User: A glutamine near the end of a helix sits in the middle of this site, on the FDX-ACB domain of the phenylalanine--tRNA ligase beta subunit from Anaplasma marginale. How does this antibody Fv meet it?

Target: HKYQPVKRDFAFVLDQGVQSQALVDVVGCIPGVAEVSVFDFYCGDNIPEGKVSIAVAVVMISKVGTMTESEIKDVSERIIALVAQKLGGELR

Starting Fv: VH: QVQLQHSGGGLEQPGGSLRISCAASGFTFSDYAMSWVRQAPGKGLQWVSTISVYDGKTHYADSVRGRFTVSRDTSKNMVYLQMNSLRVEDTALYYCVKERPVPEFWGQGTLVTVSS VL: DIQMTQSPATLSVSPGETVTLSCRASQSVGVFWAWYRHKAGQAPMILVSGIPKHISGAPARFSGSGYGTEFTLTITSLQSEDFAVYYCLQHSVDSWTFGQGTKVEVK

Predicted structure:
């Protein structure tokens, strides 16, 4: 990319039946998100029965310049909101 | 067991106002986003608005933004659509829809007619 | 806005036939697609979605396939109630987009 990307990690607690691809897709469809990759999957201590923890690395980029702190915050908040809305996921 | 029961609707003049309602039961209402979808006579399905669960934000189709307001009353399990500055093209059958995981559950619809 | 384009616009077929309807998104919607059957006077009925979930009441003759930008609905052994209008939907973001509809009518 012509502009320096911003990388942020997010971990969500989701129902066990929710596939990691659905998480990747809801995050990846958000404007300002260039890449989403799963880097951790956990279902052990401190995760409620019937739930899993999935962590994603998110690469954010702006088409018009380096992302501002406000743009990073807006995209991050939208990620959290849409994962909750579409998948019932809670930020860990 | 999910039920979405419409009320309201009717005939209004252009420029007028109307509120339609949707009563929800059979699920934890506060945990789910709710959407409105409409179908004008002879037309396809059109998304109108959504009220989100996480941040309470509202979203609108361009054709209704500034004129319609979606809201909810979680104590009564009600979703409302306040329709102001009505136009003839707002004539449609309006559905409320429960979102998540898929938009599976729809109300029966309520008819809004806007004519002189 | 994400555009959803269905094809064909109209399909004339006989009962018992197998048909496939198509939908294309202008950008990837991942798994966040669904198909509906809509008969006049009734609420739209969801048939299939990209998210693996059992959909109560959806007859087994309906199957969906696709990911990202291209999706299909296959109807095997069409029944009388299947002569209706079908819509694809994307619901990947804050706003939804329905396709323009495919009318399936009896030949």
């Amino acid at each position: 990319h012509k502009y320096q990307p911003v990388k942020r990690d997010f971990a969500f607690v989701l129902d066990q039946g929710v596939q990691s691809q659905a998480l990747v897709d809801v995050v990846g469809c958000i404007p300002g998100v260039a890449e989403v990759s799963v880097f951790d999957f956990y279902c052990g201590d401190n995760i409620p029965e019937g739930k899993v923890s999935i962590a994603v690395a998110v690469v954010m980029i702006s088409k018009v310049g380096t992302m501002t702190e406000s743009e990073i915050k807006d995209v991050s908040e939208r990620i959290i909101a849409l994962v909750a809305q579409k998948l019932g996921g809670e930020l860990r | 067991q999910v039920q979405l029961q419409h009320s309201g609707g009717g005939l209004e003049q252009p420029g007028g106002s109307l509120r339609i309602s949707c009563a929800a039961s059979g699920f934890t209402f506060s945990d789910y986003a709710m959407s409105w979808v409409r179908q004008a006579p002879g037309k396809g399905l059109q998304w109108v608005s959504t009220i989100s669960v996480y941040d309470g934000k509202t979203h609108y189709a361009d054709s209704v933004r500034g004129r319609f307001t979606v809201s909810r009353d979680t104590s009564k399990n009600m979703v409302y659509l306040q329709m102001n500055s009505l136009r003839v093209e707002d004539t449609a059958l309006y559905y409320c829809v429960k979102e998540r995981p898929v938009p599976e559950f729809w109300g029966q619809g309520t008819l809004v007619t806007v004519s002189s | 806005d994400i555009q959803m384009t269905q094809s064909p616009a109209t399909l004339s077929v006989s009962p018992g036939e197998t048909v496939t309807l198509s939908c294309r998104a202008s950008q990837s919607v991942g798994v966040f697609w669904a198909w509906y059957r809509h008969k006049a006077g009734q609420a739209p009925m969801i048939l299939v979605s990209g998210i693996p979930k059992h959909i109560s009441g959806a007859p087994a003759r309906f199957s969906g396939s696709g990911y990202g930008t291209e999706f299909t609905l296959t109807i095997t052994s069409l029944q009388s109630e299947d002569f209706a209008v079908y819509y694809c939907l994307q619901h990947s973001v804050d706003s939804w987009t329905f396709g323009q509809g495919t009318k399936v009518e009896v030949k």

Model: With each chain numbered sequentially, the heavy chain (HC) surrounds that residue, target Gln85. The light chain (LC) lies along target Gln21 to Cys29, and both chains reach target Lys86. All structures and effects on binding here are computed, not measured.

User: The first candidate is HC V53R/LC G30I. HC Val53 grazes target Gln85, and LC Gly30 grazes target Asp25 and Cys29. Is predicted affinity enhanced over the start?

Model: No, greatly diminished. No reliable pose emerges. The added bulk may not fit, but neither substitution can be singled out.

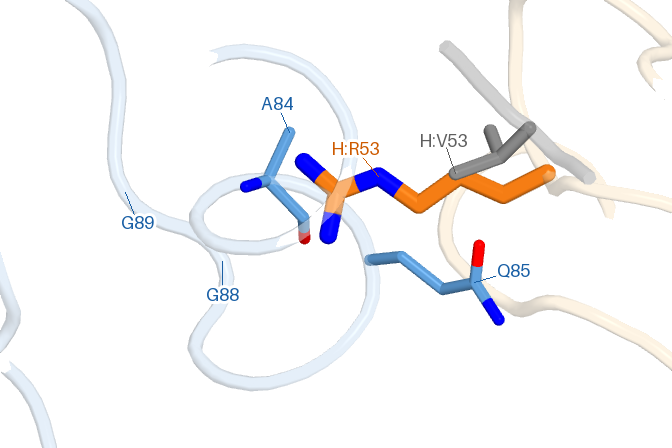
HC V53R near target Ala84 and Gln85, overlaid on the earlier pose, with the old side chain gray, the new one orange and the target blue. These views use one predicted model apiece and draw its polar contacts as dashes; some don't hold up in repeat predictions, and the text doesn't count them.

User: Say what LC G30K, replacing that same glycine, does to the modelled interaction.

Model: It loosens it. LC Lys30 rests on target Asp25, but neighboring LC Val31 loses its backbone hydrogen bond to that aspartate, and some HC packing goes too. In this setting, a side chain seems to disturb the loop.

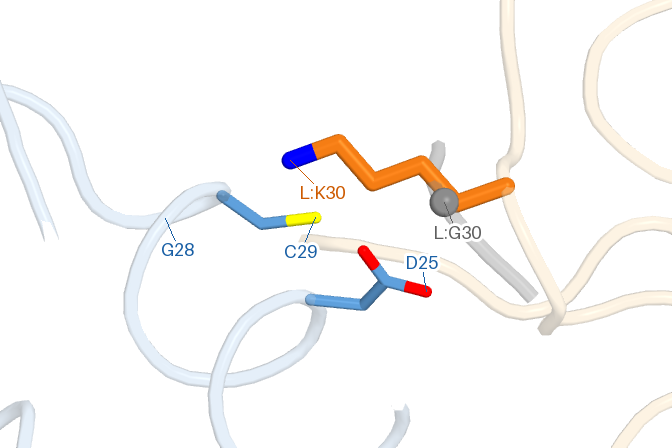
LC G30K beside target Asp25, Gly28 and Cys29.

User: LC Val31 also packs against target Ala22. Is LC G30L/V31L predicted to be a stronger binder?

Model: No, far weaker, with no dependable placement. Two larger side chains may crowd the target helix.

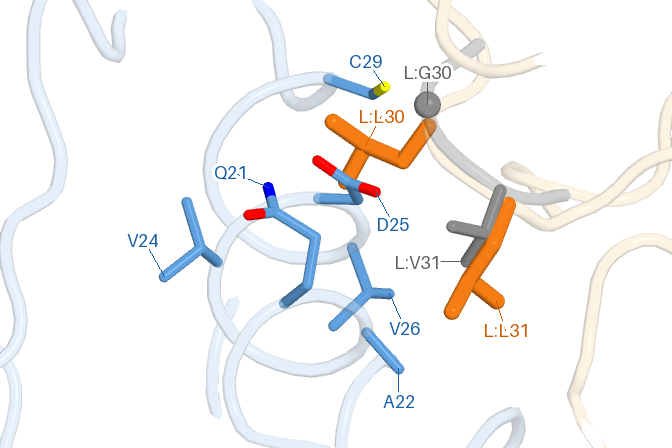
LC G30L/V31L overlaid on the earlier pose, near target Ala22, Asp25 and Cys29.

User: HC Arg100 lies along target Gln85 to Gly88. Is HC R100W likely to reinforce the interaction?

Model: No, it is predicted to undermine it badly, leaving the pose uncertain. A broad, rigid ring may be unable to follow the helix end as arginine does.

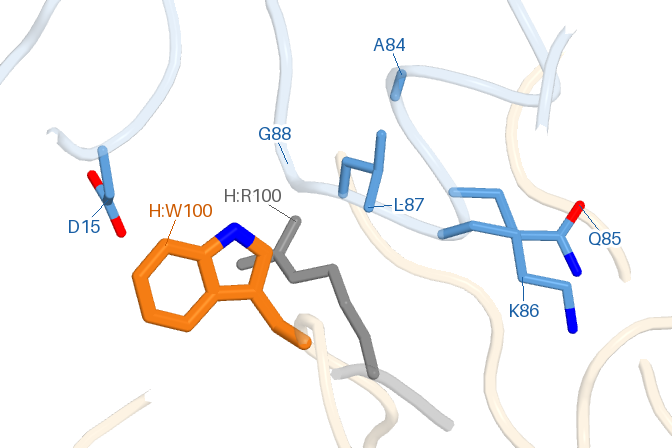
HC R100W near target Gln85, Lys86, Leu87 and Gly88.

User: Does HC R100M, at the same spot, show enhanced affinity in the predictions?

Model: No, sharply diminished, again without a trustworthy pose. Methionine is flexible, so arginine's reach or charged tip probably matters too.

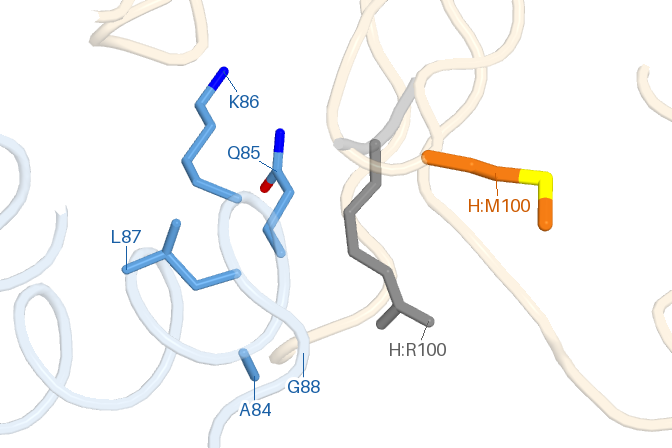
HC R100M overlaid on the earlier pose, near target Ala84 to Gly88.

User: HC Ala33 packs against target Gln85. What does HC A33L do to the predicted interaction?

Model: It loosens it greatly, and the Fv finds no convincing position. There may be room here only for a small side chain.

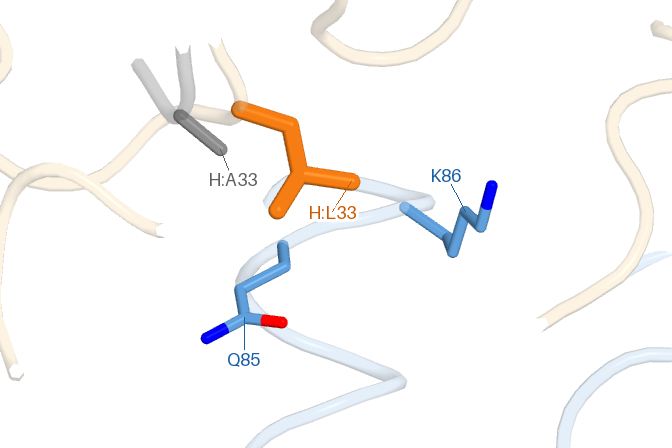
HC A33L near target Gln85 and Lys86.

User: Back at the glycine by target Asp25, is LC G30D expected to bind more strongly?

Model: No, far more weakly, with no reliable complex. Besides adding bulk, it would put a negative charge beside another.

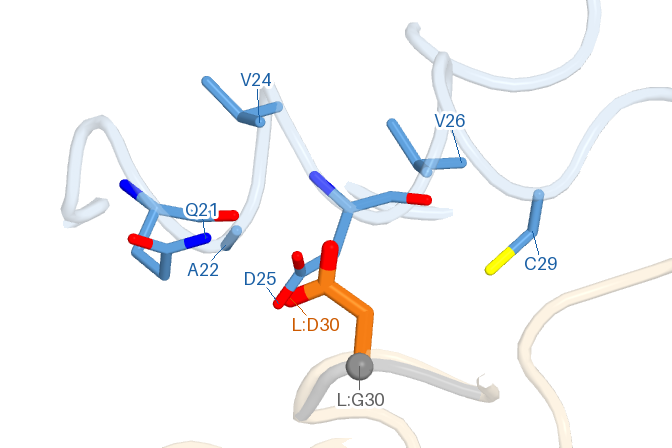
LC G30D overlaid on the earlier pose, near target Asp25 and Cys29.

User: LC Pro52 rests on target Gln19. Is LC P52M likely to reinforce the interaction?

Model: No, the predictions leave it about as is, so the starting design stays. The pose shifts and LC Met52 reaches target Gly17 and Val18, while HC Glu99 loses its hydrogen bond to target Gln85. Gains and losses appear to cancel.

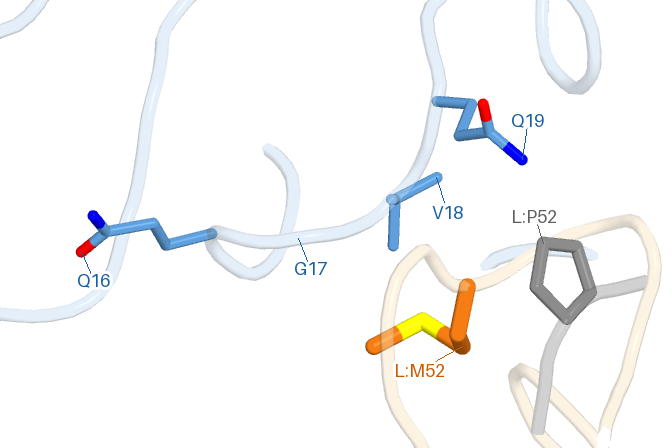
LC P52M beside target Gln16 to Gln19.

User: HC Ser52 hydrogen-bonds to target Gln85. Does HC S52F show enhanced predicted affinity?

Model: Yes, enhanced, and it becomes the best design so far. HC Phe52 packs against target Ala84 and Gln85. Covering that helix surface with a ring apparently outweighs the serine's hydrogen bond.

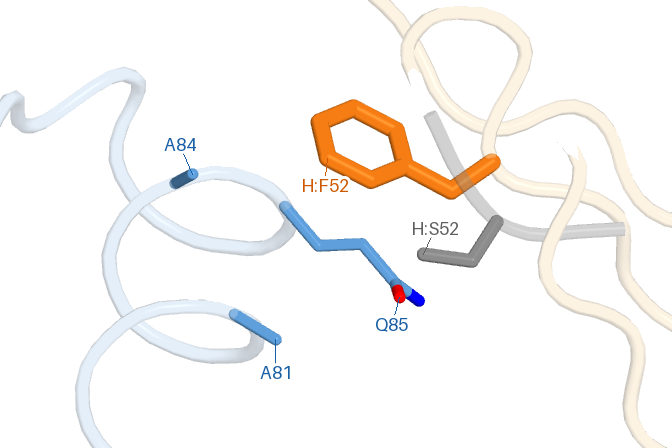
HC S52F beside target Ala81, Ala84 and Gln85.

User: On that design, LC Val93 makes a backbone hydrogen bond to target Lys86, and LC Asp94 a salt bridge with target Arg78. What does LC V93S/D94G do in the model?

Model: It loosens the interaction considerably. LC Ser93 keeps the backbone bond, but LC Gly94 makes no lasting contact. The lost salt bridge is a plausible cause, though a floppier loop or the missing valine could contribute.

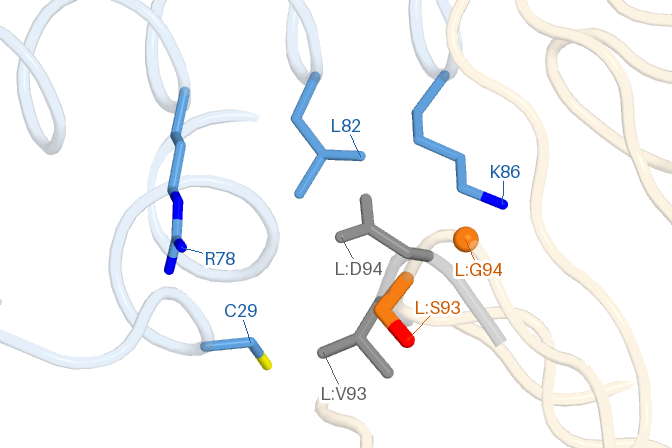
LC V93S/D94G near target Cys29, Arg78, Leu82 and Lys86.

User: HC F52G/LC P52L replaces the ring on target Ala84 and Gln85 and the proline on target Gln19. Is it a stronger predicted binder?

Model: No, far weaker. LC Leu52 reaches target Val18, but HC Gly52 only brushes Gln85. The pose shifts, breaking HC Glu99's salt bridge with target Lys86 and bringing HC Asp31 near like-charged target Glu90. Losing the ring may be responsible, but the pair doesn't isolate it.

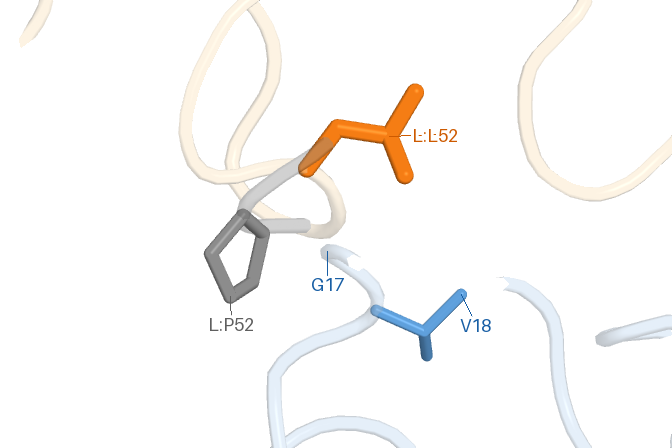
LC P52L near target Gly17 and Val18, with the earlier binder overlaid on the new pose.

User: HC His59 grazes target Gln85, and LC Phe32 packs against target Ala22, Asp25, Val26 and Leu87. Is HC H59L/LC F32Q likely to reinforce the interaction?

Model: No, it is expected to undermine it severely, and no clear pose results. Glutamine probably suits that largely nonpolar patch poorly, though the HC change may share the blame.

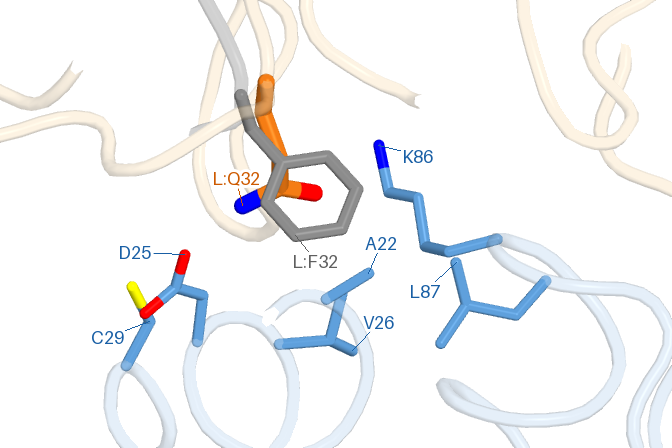
LC F32Q near target Ala22, Val26, Lys86 and Leu87.

User: LC G30N/F32H changes the same phenylalanine and the glycine by target Asp25 and Cys29. Is computed affinity enhanced?

Model: No, greatly diminished, with the placement unresolved. Histidine keeps a ring, but a smaller, more polar one. That fits a need for hydrophobic packing, although the asparagine could also be the cause.

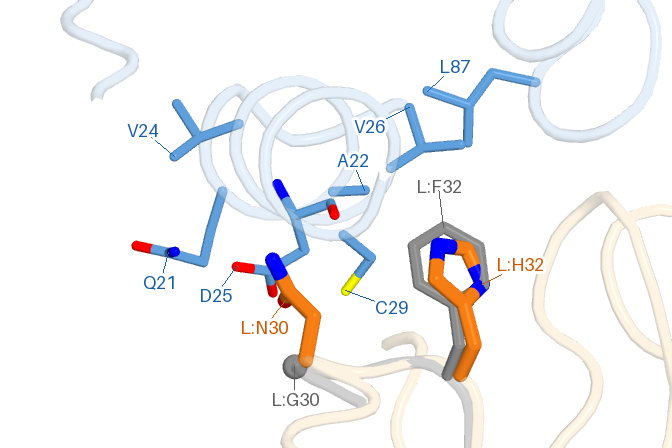
LC G30N/F32H overlaid on the earlier pose, near target Asp25, Val26 and Cys29.

User: HC Asp31 has no stable target contact, and LC Pro52 still touches target Gln19. Say what HC D31S/LC P52L does to the predicted interaction.

Model: It tightens it, and both substitutions join HC S52F in the best design so far. LC Leu52 packs on target Val18, while HC Ser31 skims target Ala84 and Gln85. HC Tyr54 gains a backbone hydrogen bond to Gln85, though LC Val93 loses its bond to target Lys86. Either the leucine's nonpolar contact or the removed charge could help. Evidently this leucine is tolerated alongside HC Phe52 and Ser31.

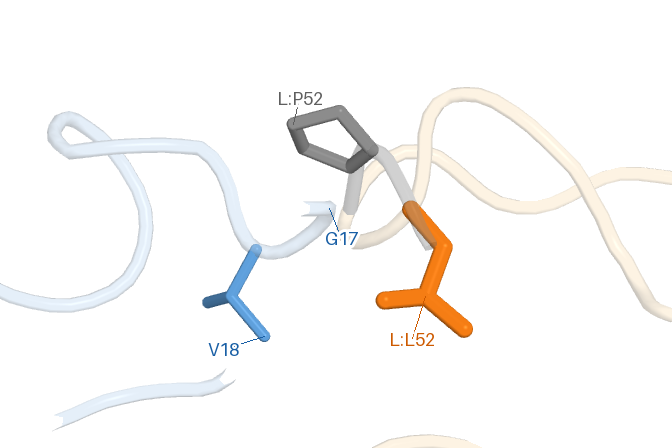
LC P52L beside target Gly17 and Val18, with the earlier binder overlaid on the new pose.

User: LC Gly30 now grazes only target Asp25. Is LC G30K on this background predicted to be a stronger binder?

Model: Yes, stronger, and it is carried forward. LC Lys30 packs against Asp25, and LC Lys53 gains contact with target Gln19. The opposite charges may suit each other, though no salt bridge appears. The same substitution hurt the starting design, so the intervening changes presumably let the loop accommodate it.

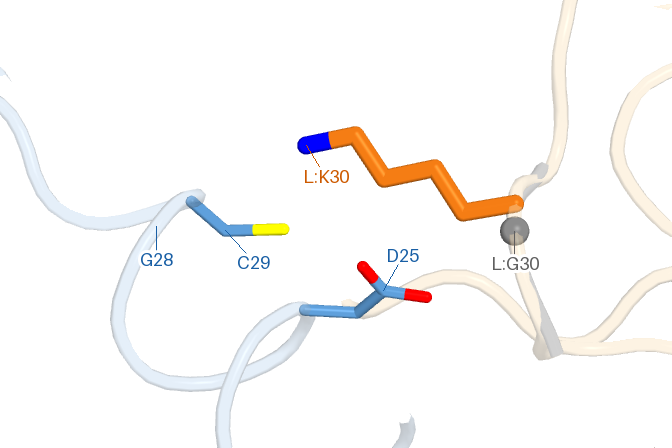
LC G30K beside target Asp25, Gly28 and Cys29.

User: HC Asp55 hydrogen-bonds to target Gln85 through both backbone and side chain, while HC Ser31 skims target Ala84 and Gln85. Is HC S31N/D55I likely to reinforce the interaction?

Model: No, the predictions have it undermined. HC Asn31 makes the same light contacts, but HC Ile55 only brushes Gln85, and HC Val53 and Tyr54 lose their backbone bonds to it. This suggests the aspartate organizes the loop, though the asparagine isn't ruled out.

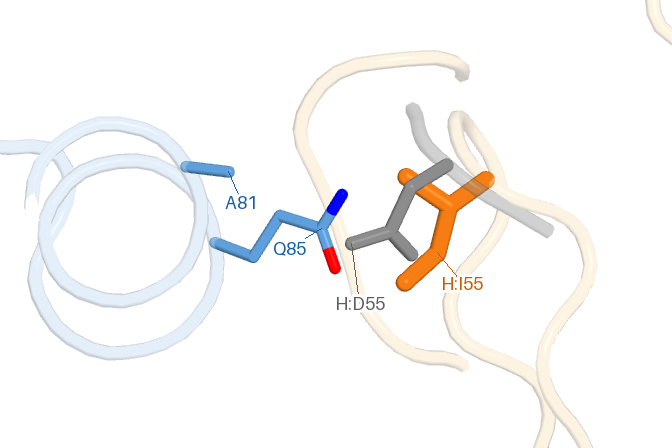
HC D55I near target Ala81 and Gln85.

User: HC D55E lengthens that aspartate on target Gln85. Is predicted affinity enhanced?

Model: No, diminished. HC Glu55 forms a salt bridge with target Arg78 but gives up the bonds to Gln85, and HC Tyr54 stops packing there. The new charge pair apparently doesn't repay those losses.

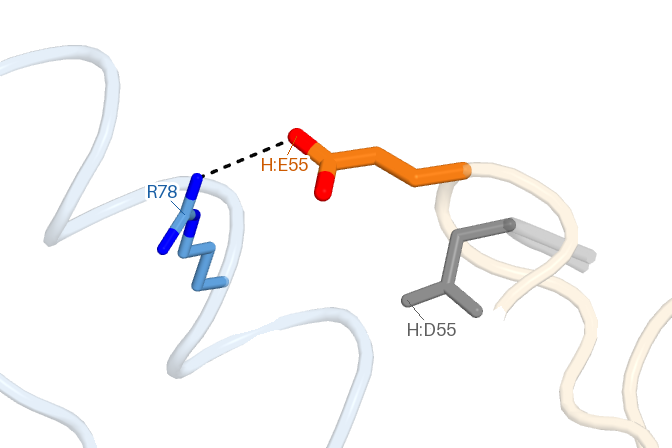
HC D55E near target Arg78, with the earlier binder overlaid on the new pose.

User: And what does HC D55N, the neutral counterpart of that aspartate, do to the modelled interaction?

Model: It loosens it greatly. HC Asn55 has no persistent target contact, and the backbone bonds from HC Val53 and Tyr54 to target Gln85 vanish. The position seems to need both aspartate's length and its charge. The contacts don't explain why asparagine fares so much worse than the other replacements.

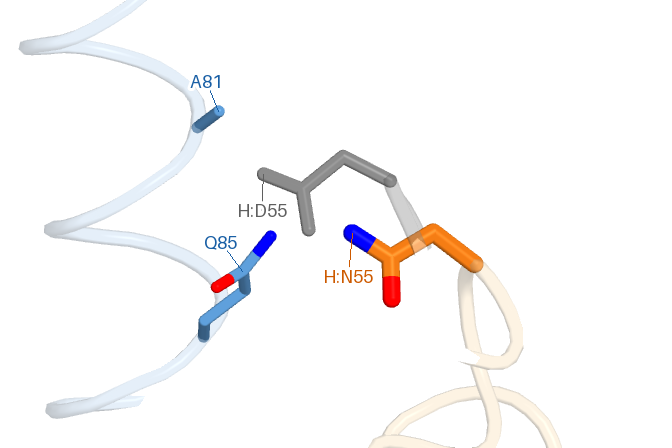
HC D55N near target Ala81 and Gln85.

User: Which design is best overall?

Model: The one carrying HC D31S/S52F and LC G30K/P52L. It is predicted to bind far better than the start, with a confidently modelled interface.

Final Fv: VH: QVQLQHSGGGLEQPGGSLRISCAASGFTFSSYAMSWVRQAPGKGLQWVSTIFVYDGKTHYADSVRGRFTVSRDTSKNMVYLQMNSLRVEDTALYYCVKERPVPEFWGQGTLVTVSS VL: DIQMTQSPATLSVSPGETVTLSCRASQSVKVFWAWYRHKAGQAPMILVSGILKHISGAPARFSGSGYGTEFTLTITSLQSEDFAVYYCLQHSVDSWTFGQGTKVEVK

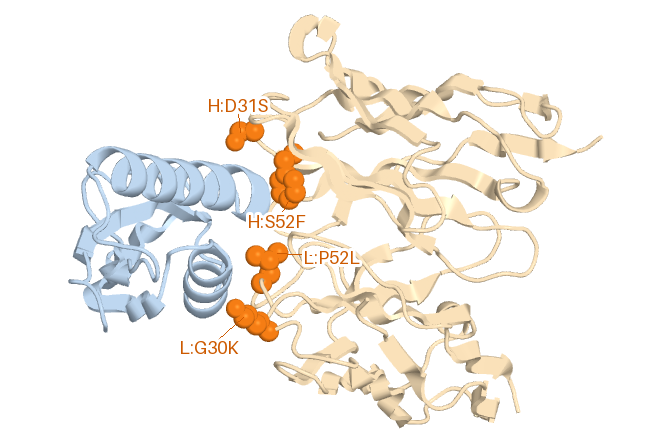
The final complex, with the target pale blue, the binder pale orange and the side chains that differ from the start as orange spheres.

User: What does this target want from a binder?

Model: The predictions favor enclosing target Gln85 with an aromatic ring at HC 52, aspartate at HC 55 and backbone hydrogen bonds from HC 53 to 55. Beside it, they favor a small residue at HC 33 and arginine at HC 100, over target Leu87 and Gly88. Target Lys86 is held by a salt bridge from HC Glu99 and a backbone bond from LC His91.

Around target Asp25 and Val26, they favor keeping LC Val31 and Phe32, with LC Tyr67 hydrogen-bonding to target Gln21 and Asp25. Lysine at LC 30 helps only with the other retained substitutions present. Leucine at LC 52 on target Val18 and serine at HC 31 are supported as a pair.

They disfavor replacing HC Asp55 or Arg100 even with similar residues, enlarging HC Ala33, and placing an acid at LC 30. Less certainly, since these changes come in pairs, they argue against polar residues at LC 32 and against trimming LC Val93 and Asp94.